# Shaping an antibody interface against a Lar family protein

The starting design is an antibody Fv modelled against a Lar family restriction alleviation protein from Enterobacterales. Its CDR-H2 loop lies along a target strand, CDR-H3 reaches between that strand and a helix, and the light chain meets the neighbouring loops.

Target sequence: MRELKACPFCNAQSRIESNRDWHRLVADHDDDCIIKDYEITYSASEGQREYMIEDWNRRAGDEADNLPSK

Starting design: VH: EVQLLESGGGVVQPGGSLRLSCAASGFTFNEYSMNWVRQAPGRGLEWVSAIIGRADNTYYADSVKGRFTISRDNSKNTLYLQMNSLRAEDTAVYYCAKNLWKGIIPIFYGLLAYWGQGTLVTVSS VL: DIVMTQSPLSLPVTPGEPASISCRSSQSLVDIEGDTALDWYLQKPGQSPQLLIYLASNRASGVPDRFSGSGSGTDFTLKISRVEAEDVGVYYCMQGYGLSPTFGQGTRLEIK

The two are predicted to dock like this:
């Protein structure tokens, strides 16, 4: 089961809300969370919900060895 | 090889408008957040705006909110900055910059790994 | 906005000697997972900025190992163990913590 990771700044549980037109990533951020007013909205095109999960779950430290070179 | 090429700079009067473009190649454009950063002549760097790769979510510095609009056309691998109501203090070299890593989270960590050569905007009468 | 303060603003250095640049943020840049959203950039004369150090201490690809970054929380340091003529330019720290990145004022490194 693919689950959304929590917010990396306040650890709030994250979820996706959806309708016919869009998917929106939301979290119940702590009042002092630096990104509490943040909103991410993808179109409801096929595959976009799965991309949103993948994109949110990708974390800065996980890619420290990644390109790019130069 | 990642390449970013800005264009659309020029001389414009105060109150005028200008649209900048940044042509991107060498990476899967829609997977990465993109940024505009500017540098007034003889001054330091100032972040201007960012946009998420797969989304319409956009972010702006307070100095440009309501006047500038960042956008992207993922089918053309192109980033845009529409600048309206230009002021003398908007005079700068404008760089487009690509985040280091894919996804959403890098936008919250800076990580401006690749920069174009910049395009000059001069606002004067 | 998070204010970034660099010192010194001007840094004349003799080639072959070490250099150290300080950067301070008005609040912590560390996330809940321990990652620190602090970058260092070099802008050589007439060039675009280039990323030197990311996440406080990781060298970007192609950056010589004489460059190192350190620090956590609010106090950060960029060190050059042995300055070379090609290191001339303006060094910027930048915080990326959250939505609105901000840069330090820049440190101009010059050969004296």
């Amino acid at each position: 089961m693919r689950e959304l990771k929590a917010c990396p700044f306040c650890n709030a549980q994250s979820r996706i809300e959806s309708n016919r037109d869009w998917h929106r990533l939301v979290a119940d951020h702590d009042d002092d969370c630096i990104i509490k007013d943040y909103e991410i909205t993808y179109s409801a095109s096929e595959g976009q919900r799965e991309y949103m999960i993948e994109d949110w779950n990708r974390r800065a430290g996980d890619e420290a060895d990644n390109l790019p070179s130069k | 090889e990642v390449q970013l090429l800005e264009s659309g700079g020029g001389v414009v009067q105060p109150g005028g408008s200008l649209r900048l473009s940044c042509a991107a190649s060498g990476f899967t454009f829609n997977e990465y957040s993109m940024n505009w950063v500017r540098q007034a002549p003889g001054r330091g760097l100032e972040w201007v705006s960012a946009i998420i790769g797969r989304a319409d979510n956009t972010y702006y510095a307070d100095s440009v909110k309501g006047r500038f609009t960042i956008s992207r056309d993922n089918s053309k691998n192109t980033l845009y900055l529409q600048m309206n109501s230009l002021r003398a203090e908007d005079t700068a070299v404008y760089y487009c910059a690509k985040n280091l890593w894919k996804g959403i989270i890098p936008i919250f960590y800076g990580l401006l790994a690749y920069w174009g050569q910049g395009t000059l905007v001069t606002v004067s009468s | 906005d998070i204010v970034m303060t660099q010192s010194p603003l001007s840094l004349p250095v003799t080639p072959g000697e070490p250099a150290s640049i300080s950067c301070r943020s008005s609040q912590s840049l560390v996330d809940i997972e321990g990652d620190t959203a602090l970058d260092w950039y070099l802008q050589k004369p007439g060039q675009s900025p280039q990323l030197l150090i990311y996440l406080a201490s990781n060298r970007a690809s192609g950056v010589p190992d004489r460059f190192s970054g350190s620090g956590s929380g609010t106090d950060f340091t960029l060190k050059i163990s042995r300055v070379e003529a090609e290191d001339v330019g303006v060094y910027y720290c930048m915080q990326g913590y959250g939505l609105s990145p901000t840069f330090g004022q820049g440190t101009r490194l010059e050969i004296k």

Residues are numbered sequentially along each chain. Heavy-chain N57 hydrogen-bonds to the backbone of target E39 and T41, while heavy-chain I104 nestles among target I40, Y42, D55 and W56. Side chains from both antibody chains gather around target F9. Salt bridges join heavy-chain R54 to target D55 and light-chain E33 to target R59.

All structures and binding effects described here are computed, and none has been measured. Each variant is made from, and compared with, the best design so far, called the template.

## The target strand and the heavy-chain loops

Heavy-chain A55G is predicted to improve binding. The alanine rests against target Y42, whereas the glycine only grazes T41 and Y42. Next door, heavy-chain D56 gains a backbone-to-backbone hydrogen bond with target T41, although heavy-chain Y59 loses its bond to the backbone of target E39. Glycine's small size and flexibility may let the loop settle against the strand. This variant becomes the template.

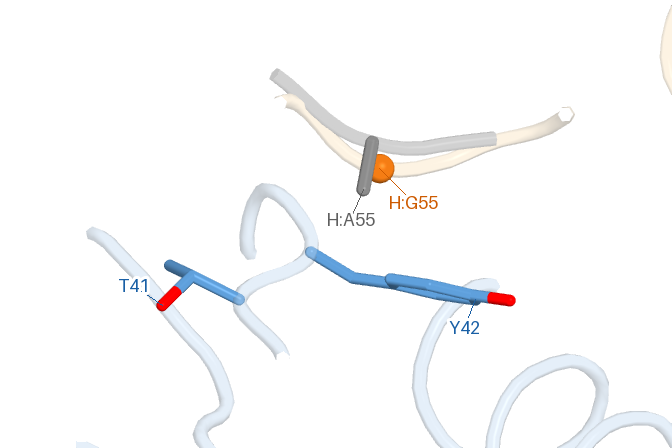
Heavy-chain A55G beside target T41 and Y42, with the old side chain in gray, the new one in orange and target residues in blue. Here and below, any dashes link polar atoms that lie close in one sampled model; the discussion ignores those that don't recur across predictions.

Heavy-chain G55S+I104K is predicted to impair binding, so the template stands. The serine restores packing against target Y42, but the lysine abandons the isoleucine's site among target I40, Y42, D55 and W56 and bonds to the backbone of R58. The binder shifts, and the bond from heavy-chain D56 to target T41 disappears. A charged group probably suits this largely hydrophobic site poorly, though either substitution could contribute.

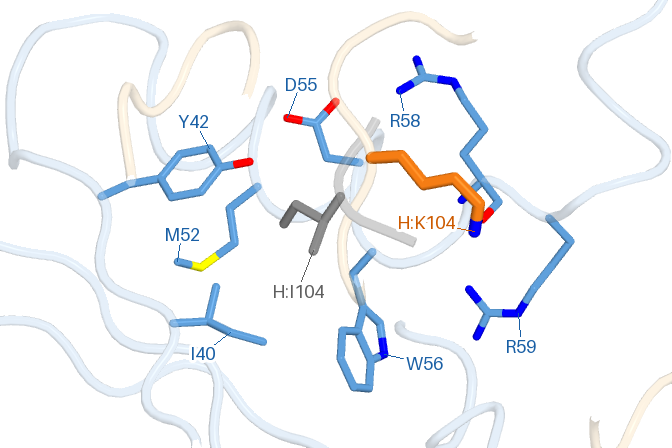
Heavy-chain I104K with target I40, Y42, D55, W56 and R58.

Heavy-chain D56I+W101G is predicted to be helpful. The isoleucine keeps the backbone bond to target T41 and adds packing against it, as suits a branched side chain beside a strand. The glycine gives up the tryptophan's contact with target A60, while light-chain Y54 gains one with target L67. The benefit could come from better strand packing, less bulk in CDR-H3, or both. Both substitutions enter the template.

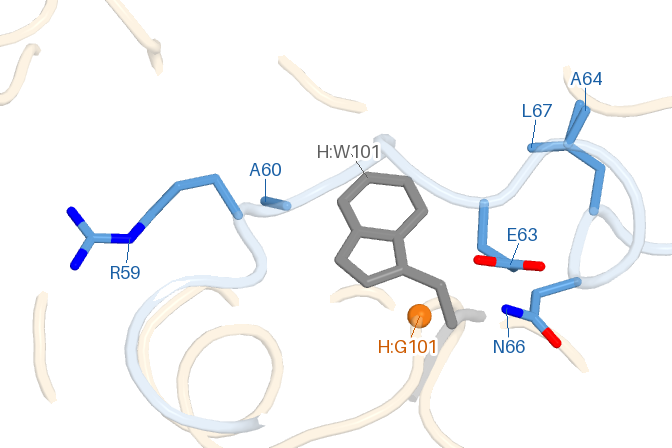
Heavy-chain W101G with target R59, A60, E63 and L67.

## Around the end of the target helix

Light-chain L55I is predicted to be harmful and is not kept. The leucine lies against target A60, which the isoleucine scarcely reaches. Heavy-chain I105 also trades contact with target P8 for R58. Since leucine and isoleucine are equal in size and similarly hydrophobic, the position of the branch is the likely difference.

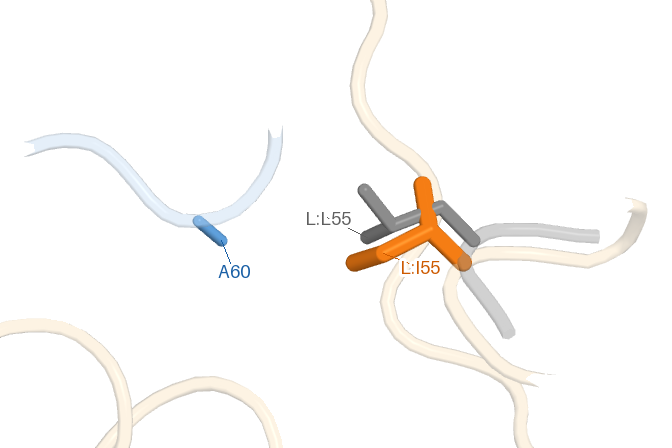
Light-chain L55I beside target A60.

Heavy-chain G103K is predicted to impair binding severely, and the glycine stays. Where the glycine just brushes target D55, the lysine lies along target R58, R59 and E63 and bonds to the R59 backbone. Its neighbours pay for this: heavy-chain I104 loses its backbone bond to target D55, and heavy-chain I105 loses its packing against target R59. A long side chain here seems to unseat the loop, which its own new contacts cannot offset.

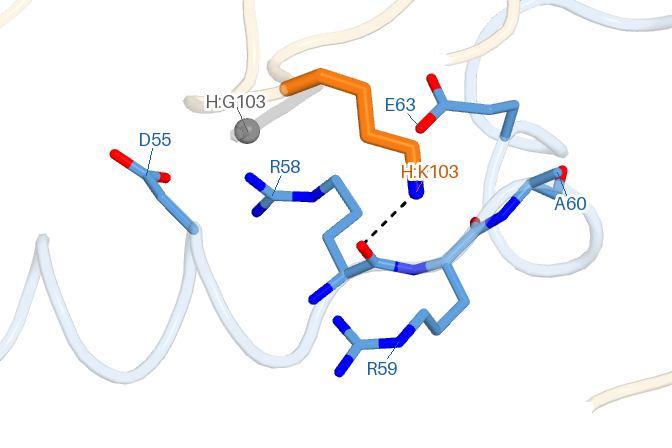
Heavy-chain G103K among target D55, R58, R59, A60 and E63.

For heavy-chain Y109M+L111Q, the predicted effect is harmful, and the template is retained. The methionine meets target F9 and A60 just as the tyrosine does, and heavy-chain position 111 remains at the fringe of target A60. The contacts do not explain the result. A flat aromatic ring may fit target F9 better than a flexible chain, or the glutamine may support the loop less well.

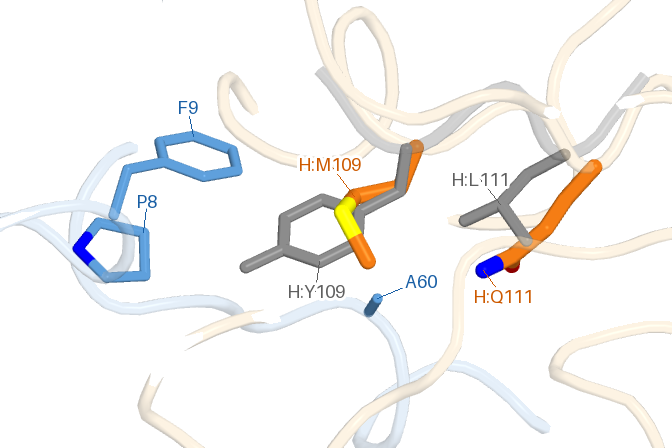
Heavy-chain Y109M+L111Q with target P8, F9 and A60.

## The face between strand and helix

Heavy-chain G55Q+Y109F is predicted to be harmless but brings no gain, so it is not adopted. The glutamine reaches much farther than the glycine, hydrogen-bonding to target Y38 and lying against Y38, I40 and Y42. The binder shifts, and the ring at heavy-chain position 109 moves from target F9 and A60 to Y38. The salt bridge from heavy-chain R54 to target D55 is lost. Gains and losses appear to balance, so a large residue at heavy-chain position 55 can be accommodated, at least in this altered arrangement.

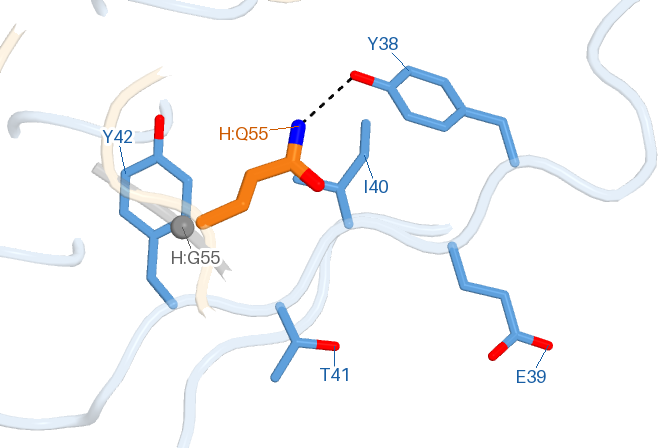
Heavy-chain G55Q along target Y38, E39, I40, T41 and Y42.

Heavy-chain I104F+F108L is predicted to be very harmful and is set aside. At position 104, the phenylalanine keeps target I40 and W56 but loses Y42 and D55, including the backbone bond. The leucine at 108 keeps target F9 but loses I35 and I40. Both positions stay hydrophobic yet reach less of the target, which suggests that shape matters as well as oiliness.

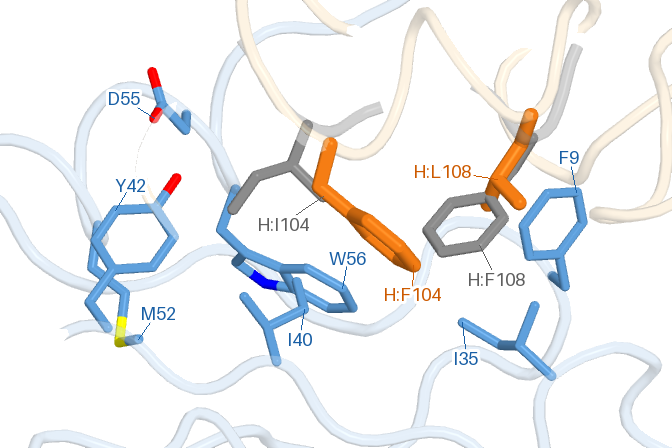
Heavy-chain I104F+F108L with target F9, I35, I40, Y42, D55 and W56.

With heavy-chain R54G+L100I, binding is predicted to be greatly impaired, and neither substitution is kept. The arginine lies against target Y42 and Y51 and pairs its charge with D55, all of which glycine lacks the side chain to do. The isoleucine retains the leucine's contact with target L67 and adds N66. Loss of the arginine is therefore the likelier cause, though it is not tested alone.

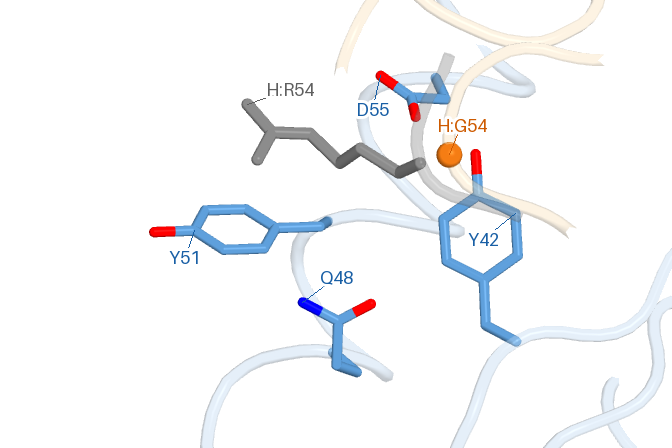
Heavy-chain R54G facing target Y42, Q48, Y51 and D55.

## The light-chain loops and the tip of CDR-H3

Light-chain A60F is predicted to leave binding about the same. Neither the alanine nor the phenylalanine makes lasting contact with the target, so the added ring presumably has nothing to bury itself against. The template keeps its alanine.

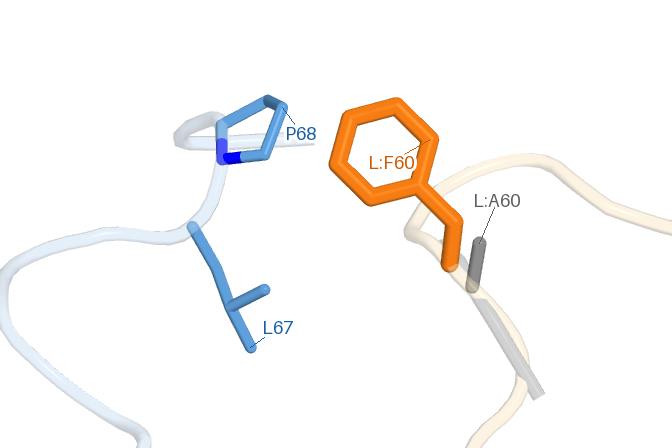
Light-chain A60F with target L67 and P68.

The variant heavy-chain G103N + light-chain Y97M is predicted to be strongly harmful and is dropped. Unlike the glycine, the asparagine hydrogen-bonds to target Y42, D55 and R58, but heavy-chain I104 loses target I40, Y42 and its backbone bond to D55. The methionine keeps the tyrosine's contact with target F9 and loses I34. Either change may contribute, but the pattern resembles heavy-chain G103K, where new contacts also come at a neighbour's expense.

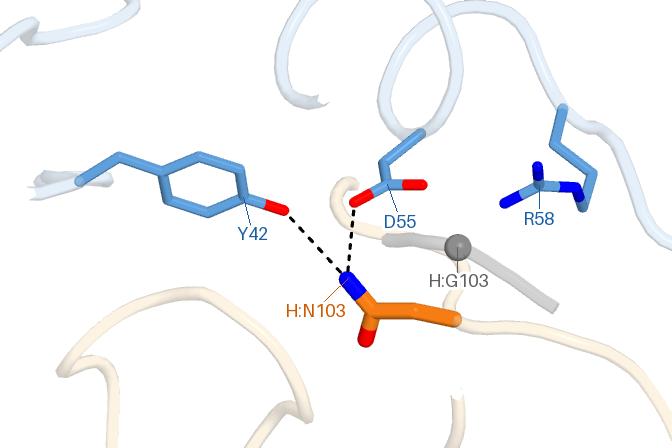
Heavy-chain G103N with target Y42, D55 and R58.

Light-chain D31R+I32T is predicted to be harmless, with no advantage that would change the template. Position 31 rests against target F9 with either charge, suggesting that charge matters little there. The threonine bonds to the backbone of target F9, replacing the isoleucine's backbone bond to P8 and its packing against P8 and N11. This edge of the interface seems to accept different chemistries.

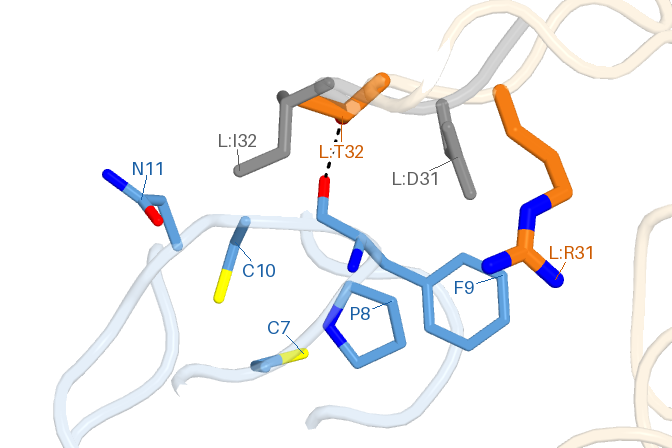
Light-chain D31R+I32T beside target C7, P8, F9, C10 and N11.

## CDR-L3 and the adjoining heavy-chain loops

Heavy-chain I52L + light-chain S100L is predicted to improve binding, and the pair joins the template. The heavy-chain isoleucine skims target I40 and Y42, and its replacement skims only I40. The light-chain leucine just reaches target Y38, where the serine has no stable contact. Such faint contacts do not account for the gain, which might instead reflect packing within the antibody.

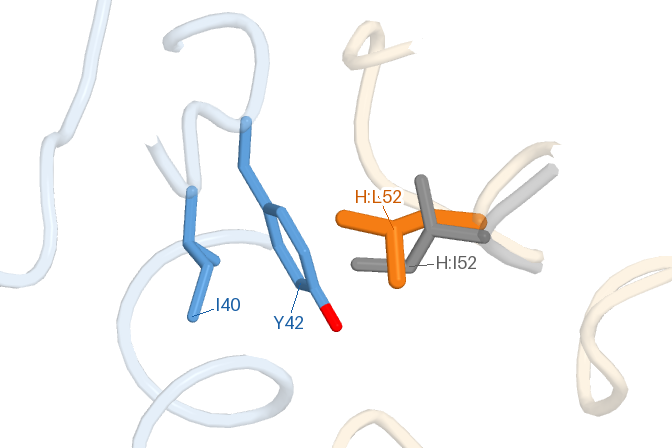
Heavy-chain I52L near target I40 and Y42.

Heavy-chain I56E+I104K is predicted to impair binding greatly and is not carried forward. The glutamate exchanges the isoleucine's hold on target T41 for hydrogen bonds to S43. The lysine again leaves the hydrophobic site, this time lying along target R58 and R59 and forming a salt bridge with E63, and the binder shifts. Both variants containing heavy-chain I104K fare poorly, which points to the lysine without isolating it.

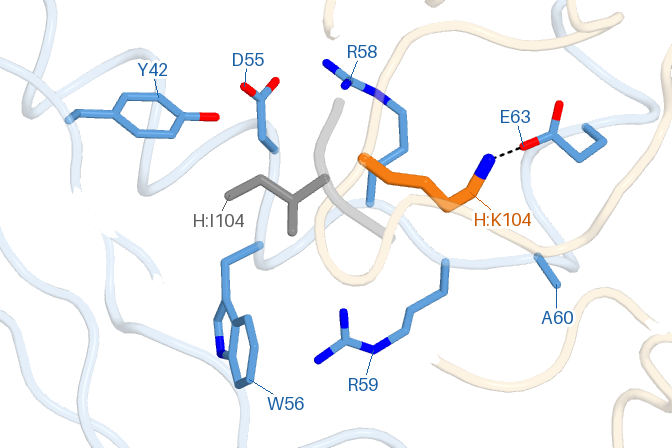
Heavy-chain I104K with target Y42, D55, W56, R58, R59 and E63.

For heavy-chain G101A + light-chain G98I, the predicted effect is very harmful, so both glycines remain. The alanine merely swaps a glancing contact with target D65 for one with A64. The light-chain glycine sits lightly against target F9, I34, I35 and Y38, whereas the isoleucine presses on I34 alone, and heavy-chain F108 loses target I40. Added bulk may wedge this region apart, although the alanine could also alter CDR-H3.

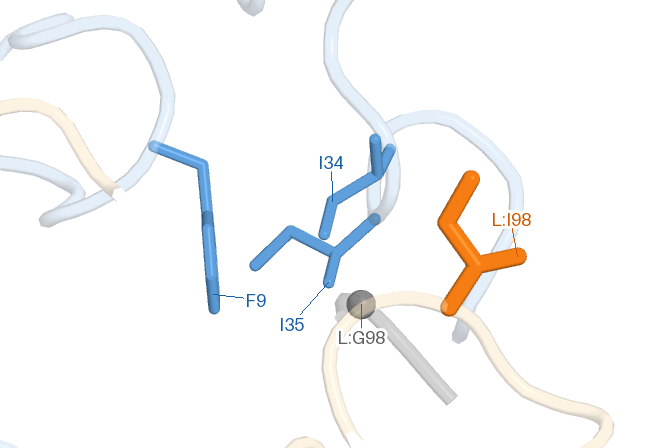
Light-chain G98I with target F9, I34 and I35.

## The whole interface

The best design overall carries heavy-chain I52L+A55G+D56I+W101G and light-chain S100L. Together these are predicted to improve binding greatly over the starting design, and the interface is modelled with confidence.

Final design: VH: EVQLLESGGGVVQPGGSLRLSCAASGFTFNEYSMNWVRQAPGRGLEWVSAILGRGINTYYADSVKGRFTISRDNSKNTLYLQMNSLRAEDTAVYYCAKNLGKGIIPIFYGLLAYWGQGTLVTVSS VL: DIVMTQSPLSLPVTPGEPASISCRSSQSLVDIEGDTALDWYLQKPGQSPQLLIYLASNRASGVPDRFSGSGSGTDFTLKISRVEAEDVGVYYCMQGYGLLPTFGQGTRLEIK

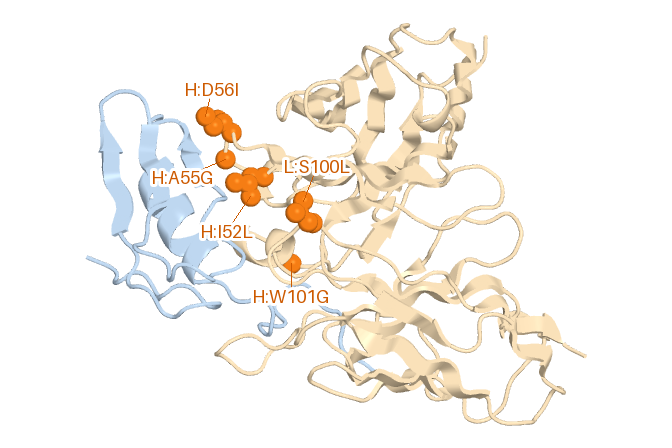
The whole final complex, with the target in pale blue, the binder in pale orange and side chains that differ from the start as orange spheres.

The predictions favor a binder that closely fits the target's hydrophobic surface. That means isoleucine at heavy-chain 104 against target I40, Y42 and W56, and aromatic rings at heavy-chain 108 and 109 and light-chain 97 around target F9. Arginine at heavy-chain 54 supplies both packing against target Y42 and Y51 and a charge to match D55. These preferences are inferred from paired substitutions.

Along the target strand, the predictions favor backbone hydrogen bonds from heavy-chain 56 and 57, with glycine over alanine at 55 and, more tentatively, isoleucine at 56. Near target A60, they favor leucine over isoleucine at light-chain 55.

The changes to avoid are added bulk at heavy-chain 103 and, probably, bulk at light-chain 98 and lysine or phenylalanine at heavy-chain 104. New hydrogen bonds and salt bridges are not expected to help when they come at the cost of the central hydrophobic packing.